Client: My target is cellular retinoic acid-binding protein 1-like, from Comatulida: MANFSGTWKLKEAQNFEELLEKVGITPELKAKLSSSDAVPTVEIKQDGDNFTIKTITKLKTRENSFKVGETFVDQDIKEIKGIDVTVKSAWEGGKLVLTNAKEATGTKAERELVNGEMHVTFTYQGVVAKRIFTKA

My starting nanobody, numbered sequentially along the chain, is: QVQLQESGGGLVQAGGSLRLSCVASGRLSDKYLNVWFRQAPGKERKFVAAIWRDKTSYAESVKGRFTISRDNAKNTVHLQMNSLKPEDTAVYYCHSYHWNKVEEYWGKGTQVTVSS

This is the structural model for those sequences.
């Protein structure tokens, strides 16, 4: 079972702006997410299946707390889309996979460890994007 | 390594116009998001306008008065500011960001002062 605990800094991304375009965020929010004030540090506390994931920028801190298999309202989606979306996590191999808890939409976020880096892959409406983090 | 240099600021009377330019020392492709921010004394830095590829966006307070454009051949981003108001007084900063490389660059700013 992968353990994602630690402090993670964004190293690079792949196709992330295309993801944001597909989601349809406001231009003002997109610009804010592009500055160094919005570059995230991700702090993860994982104790077995219990997770606390904090996304920290100079602008604000967001937090998701959950147990694998239980539903929760995703605070990152709330920040981006302004609506409450209920999600559920599951282990799929060594990956932690988050999906919509109420709809089988094909939308997901997958978290895995690759050579000591944390890779977060997002799939949304045909767009696949990735963020790669290194441990601080 | 990219350096950004703003120009075109100055003192202008209300109702007047200014054109800001931001010249990049390195080639900026259409993969860079280019943004103008402004900051009045004692206030937070605020979004003004952005251009990415063919898409532009504007803060509500400047919509219809300001126009952002990009000249890729000259590595230059412009902000045309018309119908200026005293509340537009600020230091204007040019900003470029590459989402996949996680790279950002800031200019040093240019002062715009709009007198009543």
């Amino acid at each position: 079972m992968a353990n994602f605990s630690g402090t993670w800094k964004l190293k690079e991304a792949q196709n992330f702006e295309e993801l944001l375009e597909k989601v349809g965020i406001t231009p003002e929010l997109k610009a804010k997410l592009s500055s160094s004030d919005a570059v995230p540090t991700v702090e993860i506390k994982q104790d077995g299946d219990n997770f606390t994931i904090k996304t920290i920028t100079k602008l604000k801190t967001r937090e998701n707390s959950f147990k694998v298999g239980e539903t929760f309202v995703d605070q990152d989606i709330k920040e981006i889309k302004g609506i409450d979306v209920t999600v559920k996590s599951a282990w799929e191999g060594g990956k932690l996979v988050l999906t919509n808890a109420k709809e089988a939409t094909g939308t997901k976020a997958e978290r895995e460890l690759v050579n000591g880096e944390m890779h977060v892959t997002f799939t949304y409406q045909g767009v696949v994007a990735k963020r790669i983090f290194t441990k601080a | 390594q990219v350096q950004l240099q703003e120009s075109g600021g100055g003192l202008v009377q209300a109702g007047g116009s200014l054109r800001l330019s931001c010249v990049a020392s390195g080639r900026l492709s259409d993969k860079y998001l280019n943004v103008w921010f402004r900051q009045a004394p004692g206030k937070e830095r605020k979004f003004v306008a952005a251009i990415w590829r063919d898409k532009t966006s504007y803060a509500e307070s400047v919509k219809g008065r300001f126009t952002i454009s990009r000249d890729n051949a000259k590595n230059t981003v412009h902000l045309q500011m018309n119908s200026l108001k005293p509340e537009d007084t600020a230091v204007y900063y040019c900003h470029s960001y590459h989402w996949n490389k996680v790279e950002e660059y800031w200019g040093k700013g240019t002062q715009v002062t709009v007198s009543s």

Consultant: Every structure and binding outcome here is a computer prediction rather than a measurement.

Client: The first candidate changes Arg53 to Ser in CDR2, where the arginine forms a salt bridge with target Glu18. Does predicted binding improve?

Consultant: No, it is on a par. Serine makes no lasting target contact, so the bridge appears dispensable. The baseline stays.

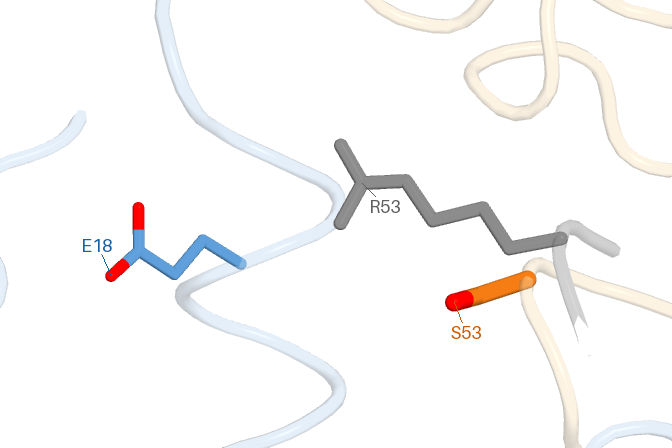
Arg53 to Ser beside target Glu18, with the old side chain gray, the new one orange and target residues blue. Throughout, dashed lines are the polar contacts of just the one model drawn; the text follows the consensus of the predictions, so the two can differ.

Client: CDR3's Lys101 only grazes target Lys11. True or false: with Lys101 to Glu, predicted binding is weaker.

Consultant: True, so we keep lysine. An acid near Lys11 might seem attractive, but the model cannot place this candidate reliably, and the cause is unclear.

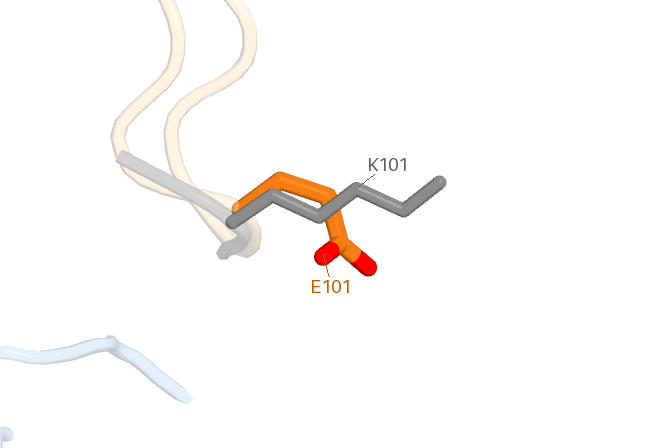
Lys101 to Glu, with no target residue close enough to draw.

Client: Ser57 in CDR2 rests against target Pro27. Is predicted binding gained or reduced with Ser57 to Thr?

Consultant: Neither, and the baseline stands. Threonine still meets Pro27, suggesting there is room for an extra methyl group but little reward.

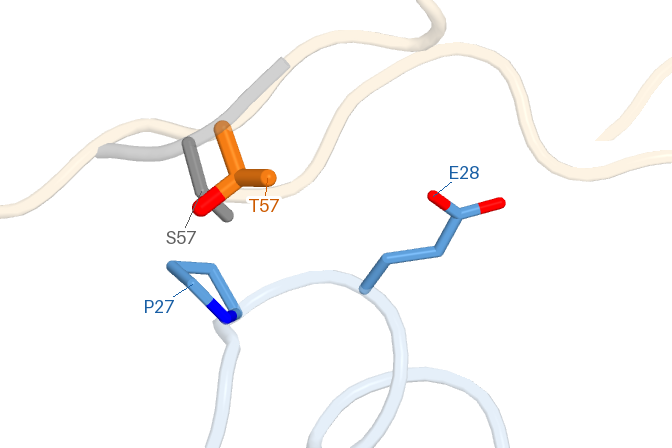
Ser57 to Thr, with target Pro27 and Glu28.

Client: CDR3's Asn100 touches target Ala13 and Gln14, shares a backbone hydrogen bond with Ala13, and bonds to the backbone of Asn15. Does Asn100 to Trp improve predicted binding?

Consultant: No, it declines, and asparagine stays. No dependable bound structure emerges. A bulky indole may fit poorly where a small amide lies close to the target's backbone.

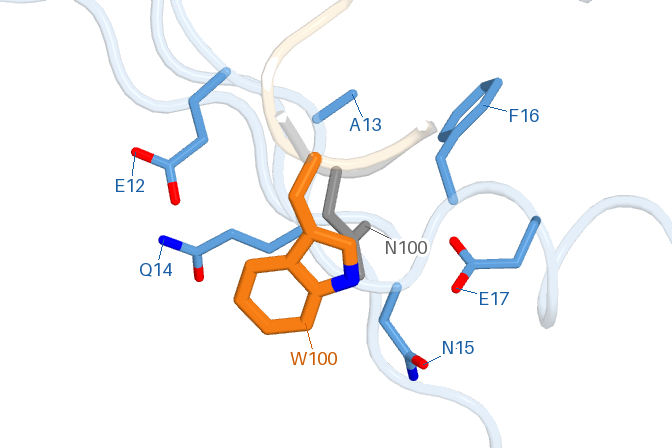
Asn100 to Trp, with target residues Glu12 through Glu17.

Client: Back to Lys101, which brushes target Lys11. True or false: Lys101 to Tyr weakens predicted binding.

Consultant: True, so we drop it. The binder's placement is uncertain, leaving no contacts to explain why an aromatic ring does worse.

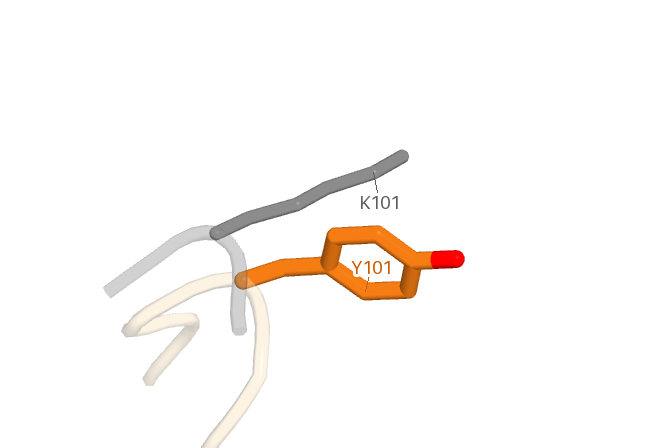
Lys101 to Tyr, with no target residue within drawing range.

Client: Glu104 in CDR3 lies against target Ser35 and Ser36, hydrogen bonding to both Ser36 and its backbone. Is predicted binding gained or reduced with Glu104 to Asp?

Consultant: Gained, by a large margin, and this becomes the baseline. Aspartate keeps the same contacts. Elsewhere, binder Phe37, Phe47 and Tyr97 pick up target Ala31, Pro27 and Ser35 respectively, while Trp99 and Asn100 lose some packing. The shorter acid may hold the serines with less flexibility and let the binder settle closer to the neighboring helix.

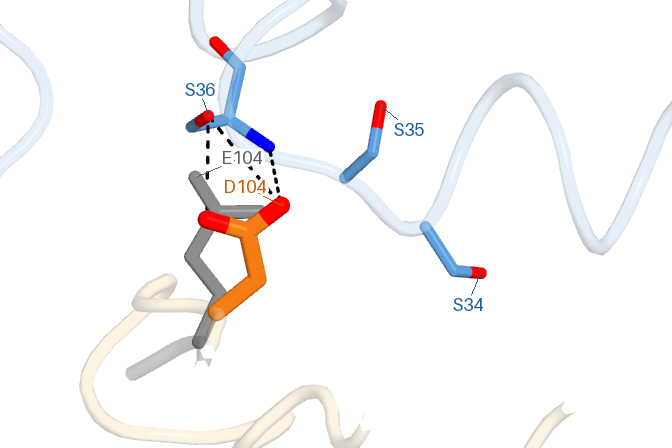
Glu104 to Asp, with target Ser34, Ser35 and Ser36.

Client: Next is Ser57 to Ile, where the serine contacts target Pro27. Does predicted binding improve?

Consultant: No, it falls steeply, with no trustworthy binding arrangement, so serine stays. Since threonine is tolerated, this spot may need a small side chain, a hydroxyl, or both.

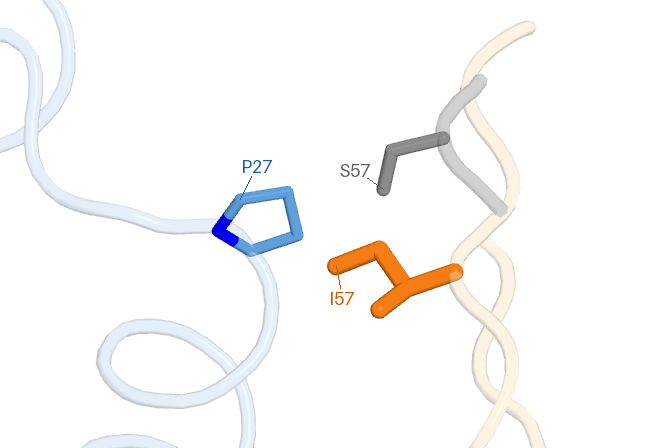
Ser57 to Ile, with target Pro27.

Client: CDR3's Tyr97 lies against target Ser34 and Ser35. True or false: Tyr97 to Gln lowers predicted binding.

Consultant: True, and by a lot, so we keep tyrosine. Glutamine retains Ser34 and hydrogen bonds to target Lys30, but loses Ser35. Binder Leu33 gains helix contacts, while Phe37, Phe47 and His95 each give some up. The broad ring probably supports the interface in a way a new hydrogen bond cannot replace.

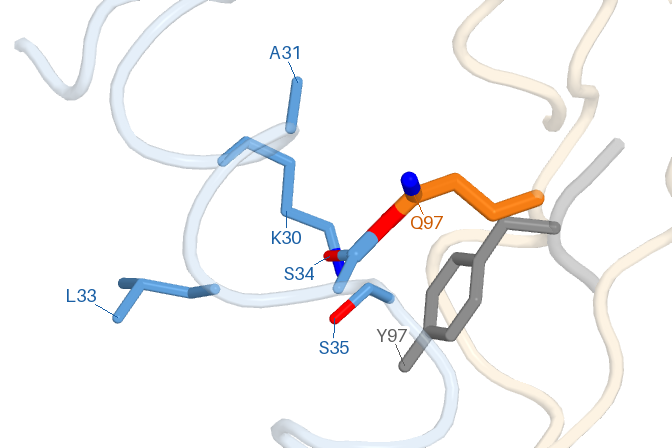
Tyr97 to Gln, with target Lys30, Ala31, Leu33, Ser34 and Ser35.

Client: Is predicted binding gained or reduced with Lys101 to Arg, at that faint contact with target Lys11?

Consultant: Reduced, so the baseline holds. Arginine keeps the charge and likewise only skims Lys11. The contacts do not explain why lysine beats acidic, aromatic and basic replacements alike.

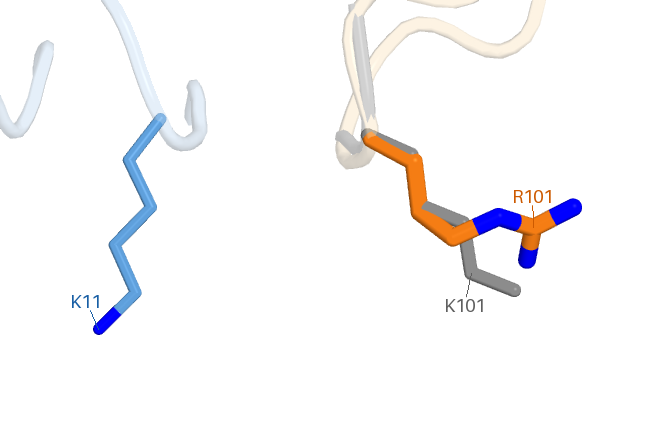
Lys101 to Arg, with target Lys11.

Client: Trp52 in CDR2 covers target Glu17, Glu18 and Glu21. Does Trp52 to Tyr improve predicted binding?

Consultant: No, it declines, and tryptophan stays. Tyrosine touches only Glu17, though binder Val102 gains target Glu12 and Val39. In this baseline, the smaller ring seems to give up helix coverage without enough in return.

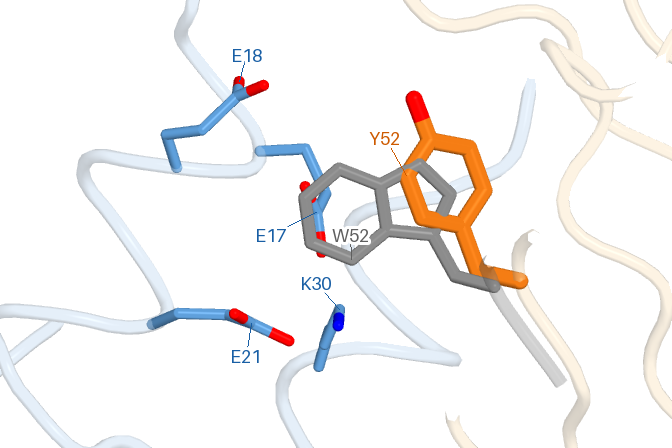
Trp52 to Tyr, with target Glu17, Glu18, Glu21 and Lys30.

Client: The binder's Leu33, in CDR1, hardly reaches target Ser34. True or false: Leu33 to Glu weakens predicted binding.

Consultant: False; it is predicted to bind better, and we carry it forward. Glutamate forms a salt bridge with target Lys30 and sits against Ser34. Pairing that charge likely outweighs the helix contacts lost by binder Phe37 and Phe47.

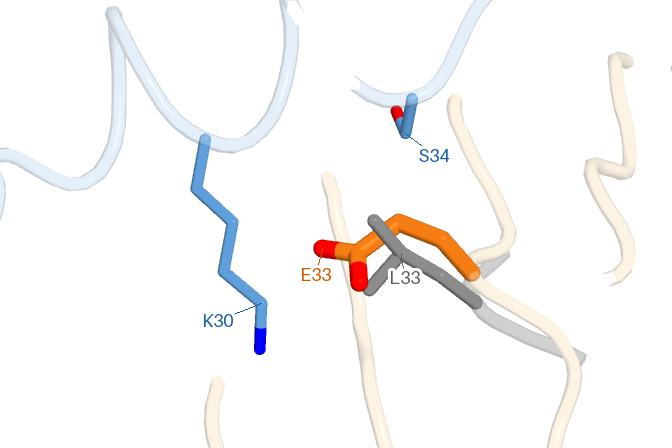
Binder Leu33 to Glu, with target Lys30 and Ser34.

Client: CDR2's Tyr58 makes only glancing contact with target Glu28. Is predicted binding gained or reduced with Tyr58 to Asp?

Consultant: Neither, so tyrosine stays. Aspartate has no persistent target contact, while binder Phe47 regains Glu28. Position 58 looks peripheral.

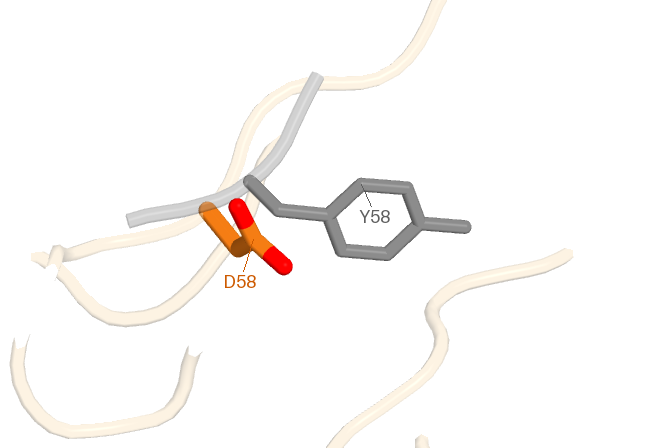
Tyr58 to Asp, with no target residue near enough to show.

Client: With Glu33 in the baseline, Trp52 touches target Glu17, Glu18, Glu21 and Lys30. Does Trp52 to Tyr improve predicted binding here?

Consultant: Yes, it improves, giving a new baseline. Tyrosine now hydrogen bonds to Glu17 as well as touching it. Binder Phe37 and Phe47 recover their helix contacts, although Lys55 loses its salt bridge to target Glu21. Only Glu33 distinguishes this from the earlier attempt, so the edits interact. Perhaps the smaller ring fits better once Glu33 engages Lys30.

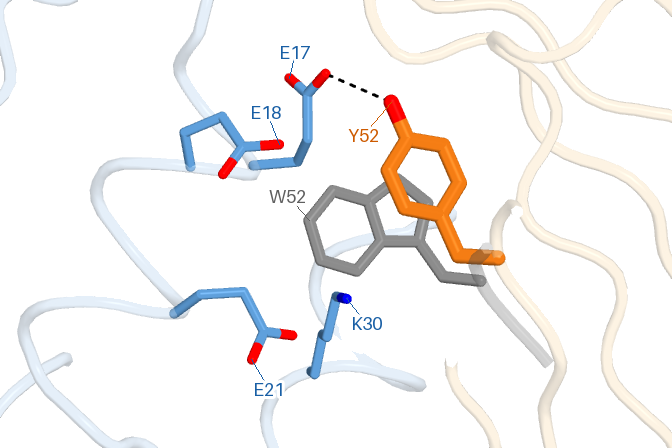
Trp52 to Tyr, shown with target Glu17, Glu18, Glu21 and Lys30.

Client: Asp104 nestles against target Ser35 and Ser36, hydrogen bonding to both and to the Ser36 backbone. True or false: Asp104 to Thr weakens predicted binding.

Consultant: True, severely, so aspartate stays. Threonine merely touches Ser36, without those bonds, and binder Tyr97 loses Ser35. The site appears to favor a carboxylate that can accept several hydrogen bonds, preferably on a short side chain.

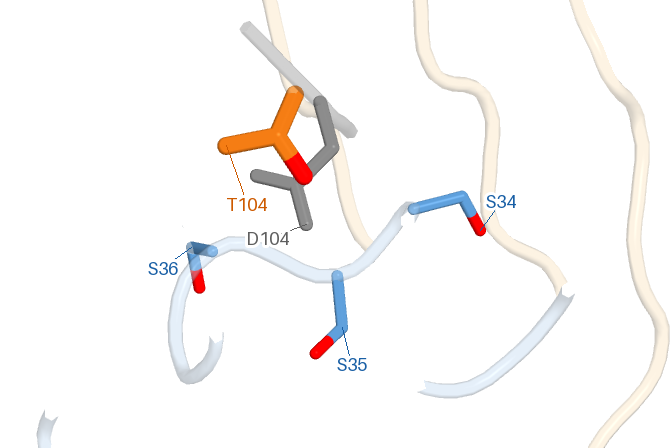
Asp104 to Thr, with target Ser34, Ser35 and Ser36.

Client: Tyr97 still contacts target Ser34 and Ser35. On this baseline, is predicted binding gained or reduced with Tyr97 to Gln?

Consultant: Greatly reduced, and we discard it. This time the model finds no convincing placement. Losses on different baselines suggest that the ring itself matters.

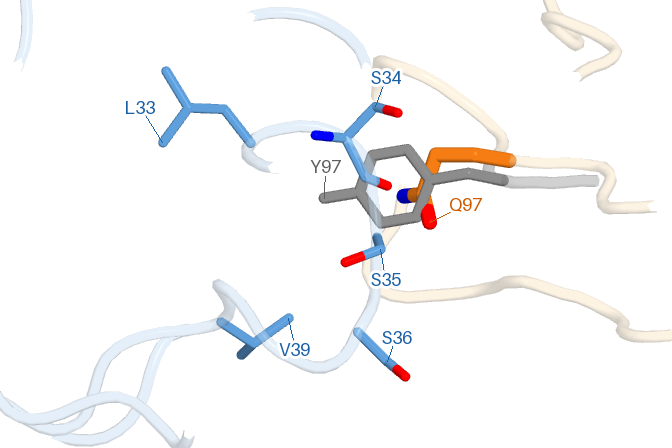
Tyr97 to Gln, with target Leu33, Ser34, Ser35, Ser36 and Val39.

Client: Val102 in CDR3 touches target Leu10. Does Val102 to Tyr improve predicted binding?

Consultant: No, it drops sharply, so valine stays. Tyrosine spreads across target Leu10 through Ala13 and Val39, and hydrogen bonds to the Ala13 backbone, while binder Glu33 slips off Ser34. Those added contacts do not explain the loss; possibly the ring strains CDR3 against the strand.

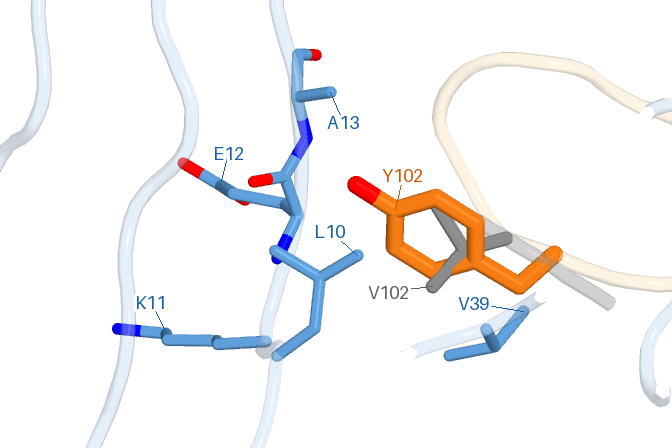
Val102 to Tyr, with target Leu10, Lys11, Glu12, Ala13 and Val39.

Client: Tyr52 touches and hydrogen bonds to target Glu17. True or false: Tyr52 to Lys lowers predicted binding.

Consultant: True, so tyrosine remains. Lysine forms a salt bridge with Glu17, and binder Lys55 regains Glu21. However, Arg53 loses its bridge to Glu18, Glu33 loses Ser34, and Asp104 loses its bond to Ser35. A suitably fitting ring may seat the binder better than a flexible charged chain.

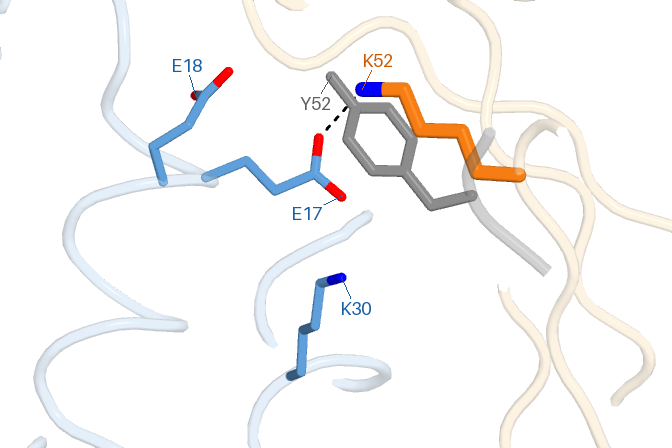
Tyr52 to Lys, with target Glu17, Glu18 and Lys30.

Client: CDR3's Trp99 contacts target Glu17, Leu20, Lys30 and Ser34. Is predicted binding gained or reduced with Trp99 to Thr?

Consultant: Neither, and the baseline stays. Threonine keeps only Glu17. New hydrogen bonds from binder Glu33 to Ser34 and Tyr52 to Glu18 may compensate, although Asp104 loses its bond to Ser35. A large buried-looking side chain need not be essential.

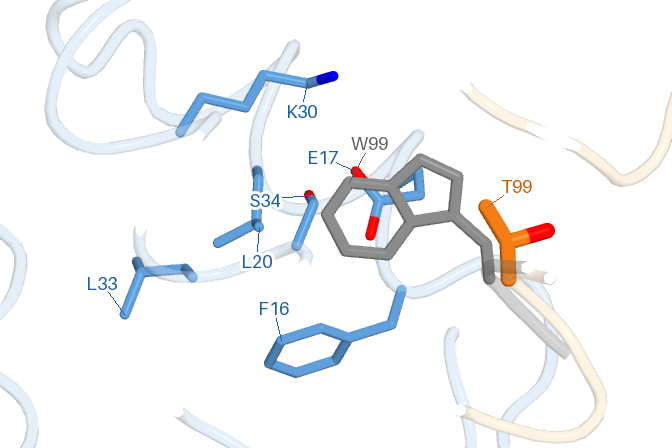
Trp99 to Thr, with target Phe16, Glu17, Leu20, Lys30, Leu33 and Ser34.

Client: Which design comes out best overall?

Consultant: The one combining Glu104 to Asp, Leu33 to Glu and Trp52 to Tyr. It is predicted to bind far better than the start, with a confidently modelled interface: QVQLQESGGGLVQAGGSLRLSCVASGRLSDKYENVWFRQAPGKERKFVAAIYRDKTSYAESVKGRFTISRDNAKNTVHLQMNSLKPEDTAVYYCHSYHWNKVEDYWGKGTQVTVSS

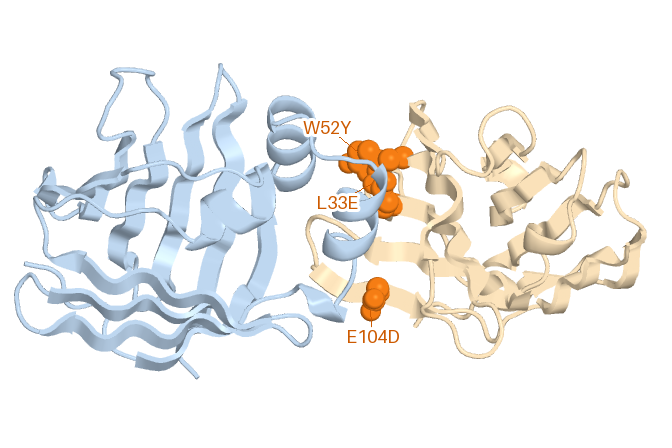
The final complex, with the target pale blue, the binder pale orange and the changed side chains as orange spheres.

Client: What does this target want from a binder?

Consultant: The predictions favor a short acid at binder position 104, bonding to target Ser35 and Ser36, and a tyrosine ring at 97, against Ser34 and Ser35. They favor glutamate at 33 to pair with target Lys30 and, once that is present, tyrosine at 52 to meet Glu17. Framework Phe37 and Phe47 cover the helix around Pro27 and Ala31, though neither is varied here.

They also favor keeping binder position 57 small and polar, Asn100 beside the target's backbone, a compact valine at 102 and, for unexplained reasons, Lys101. Positions 53, 58 and 99 each tolerate the smaller residue tried. Avoid bulk at 57, 100 and 102, and avoid trading the rings at 52 and 97 for flexible chains: an added hydrogen bond or salt bridge does not guarantee better predicted binding.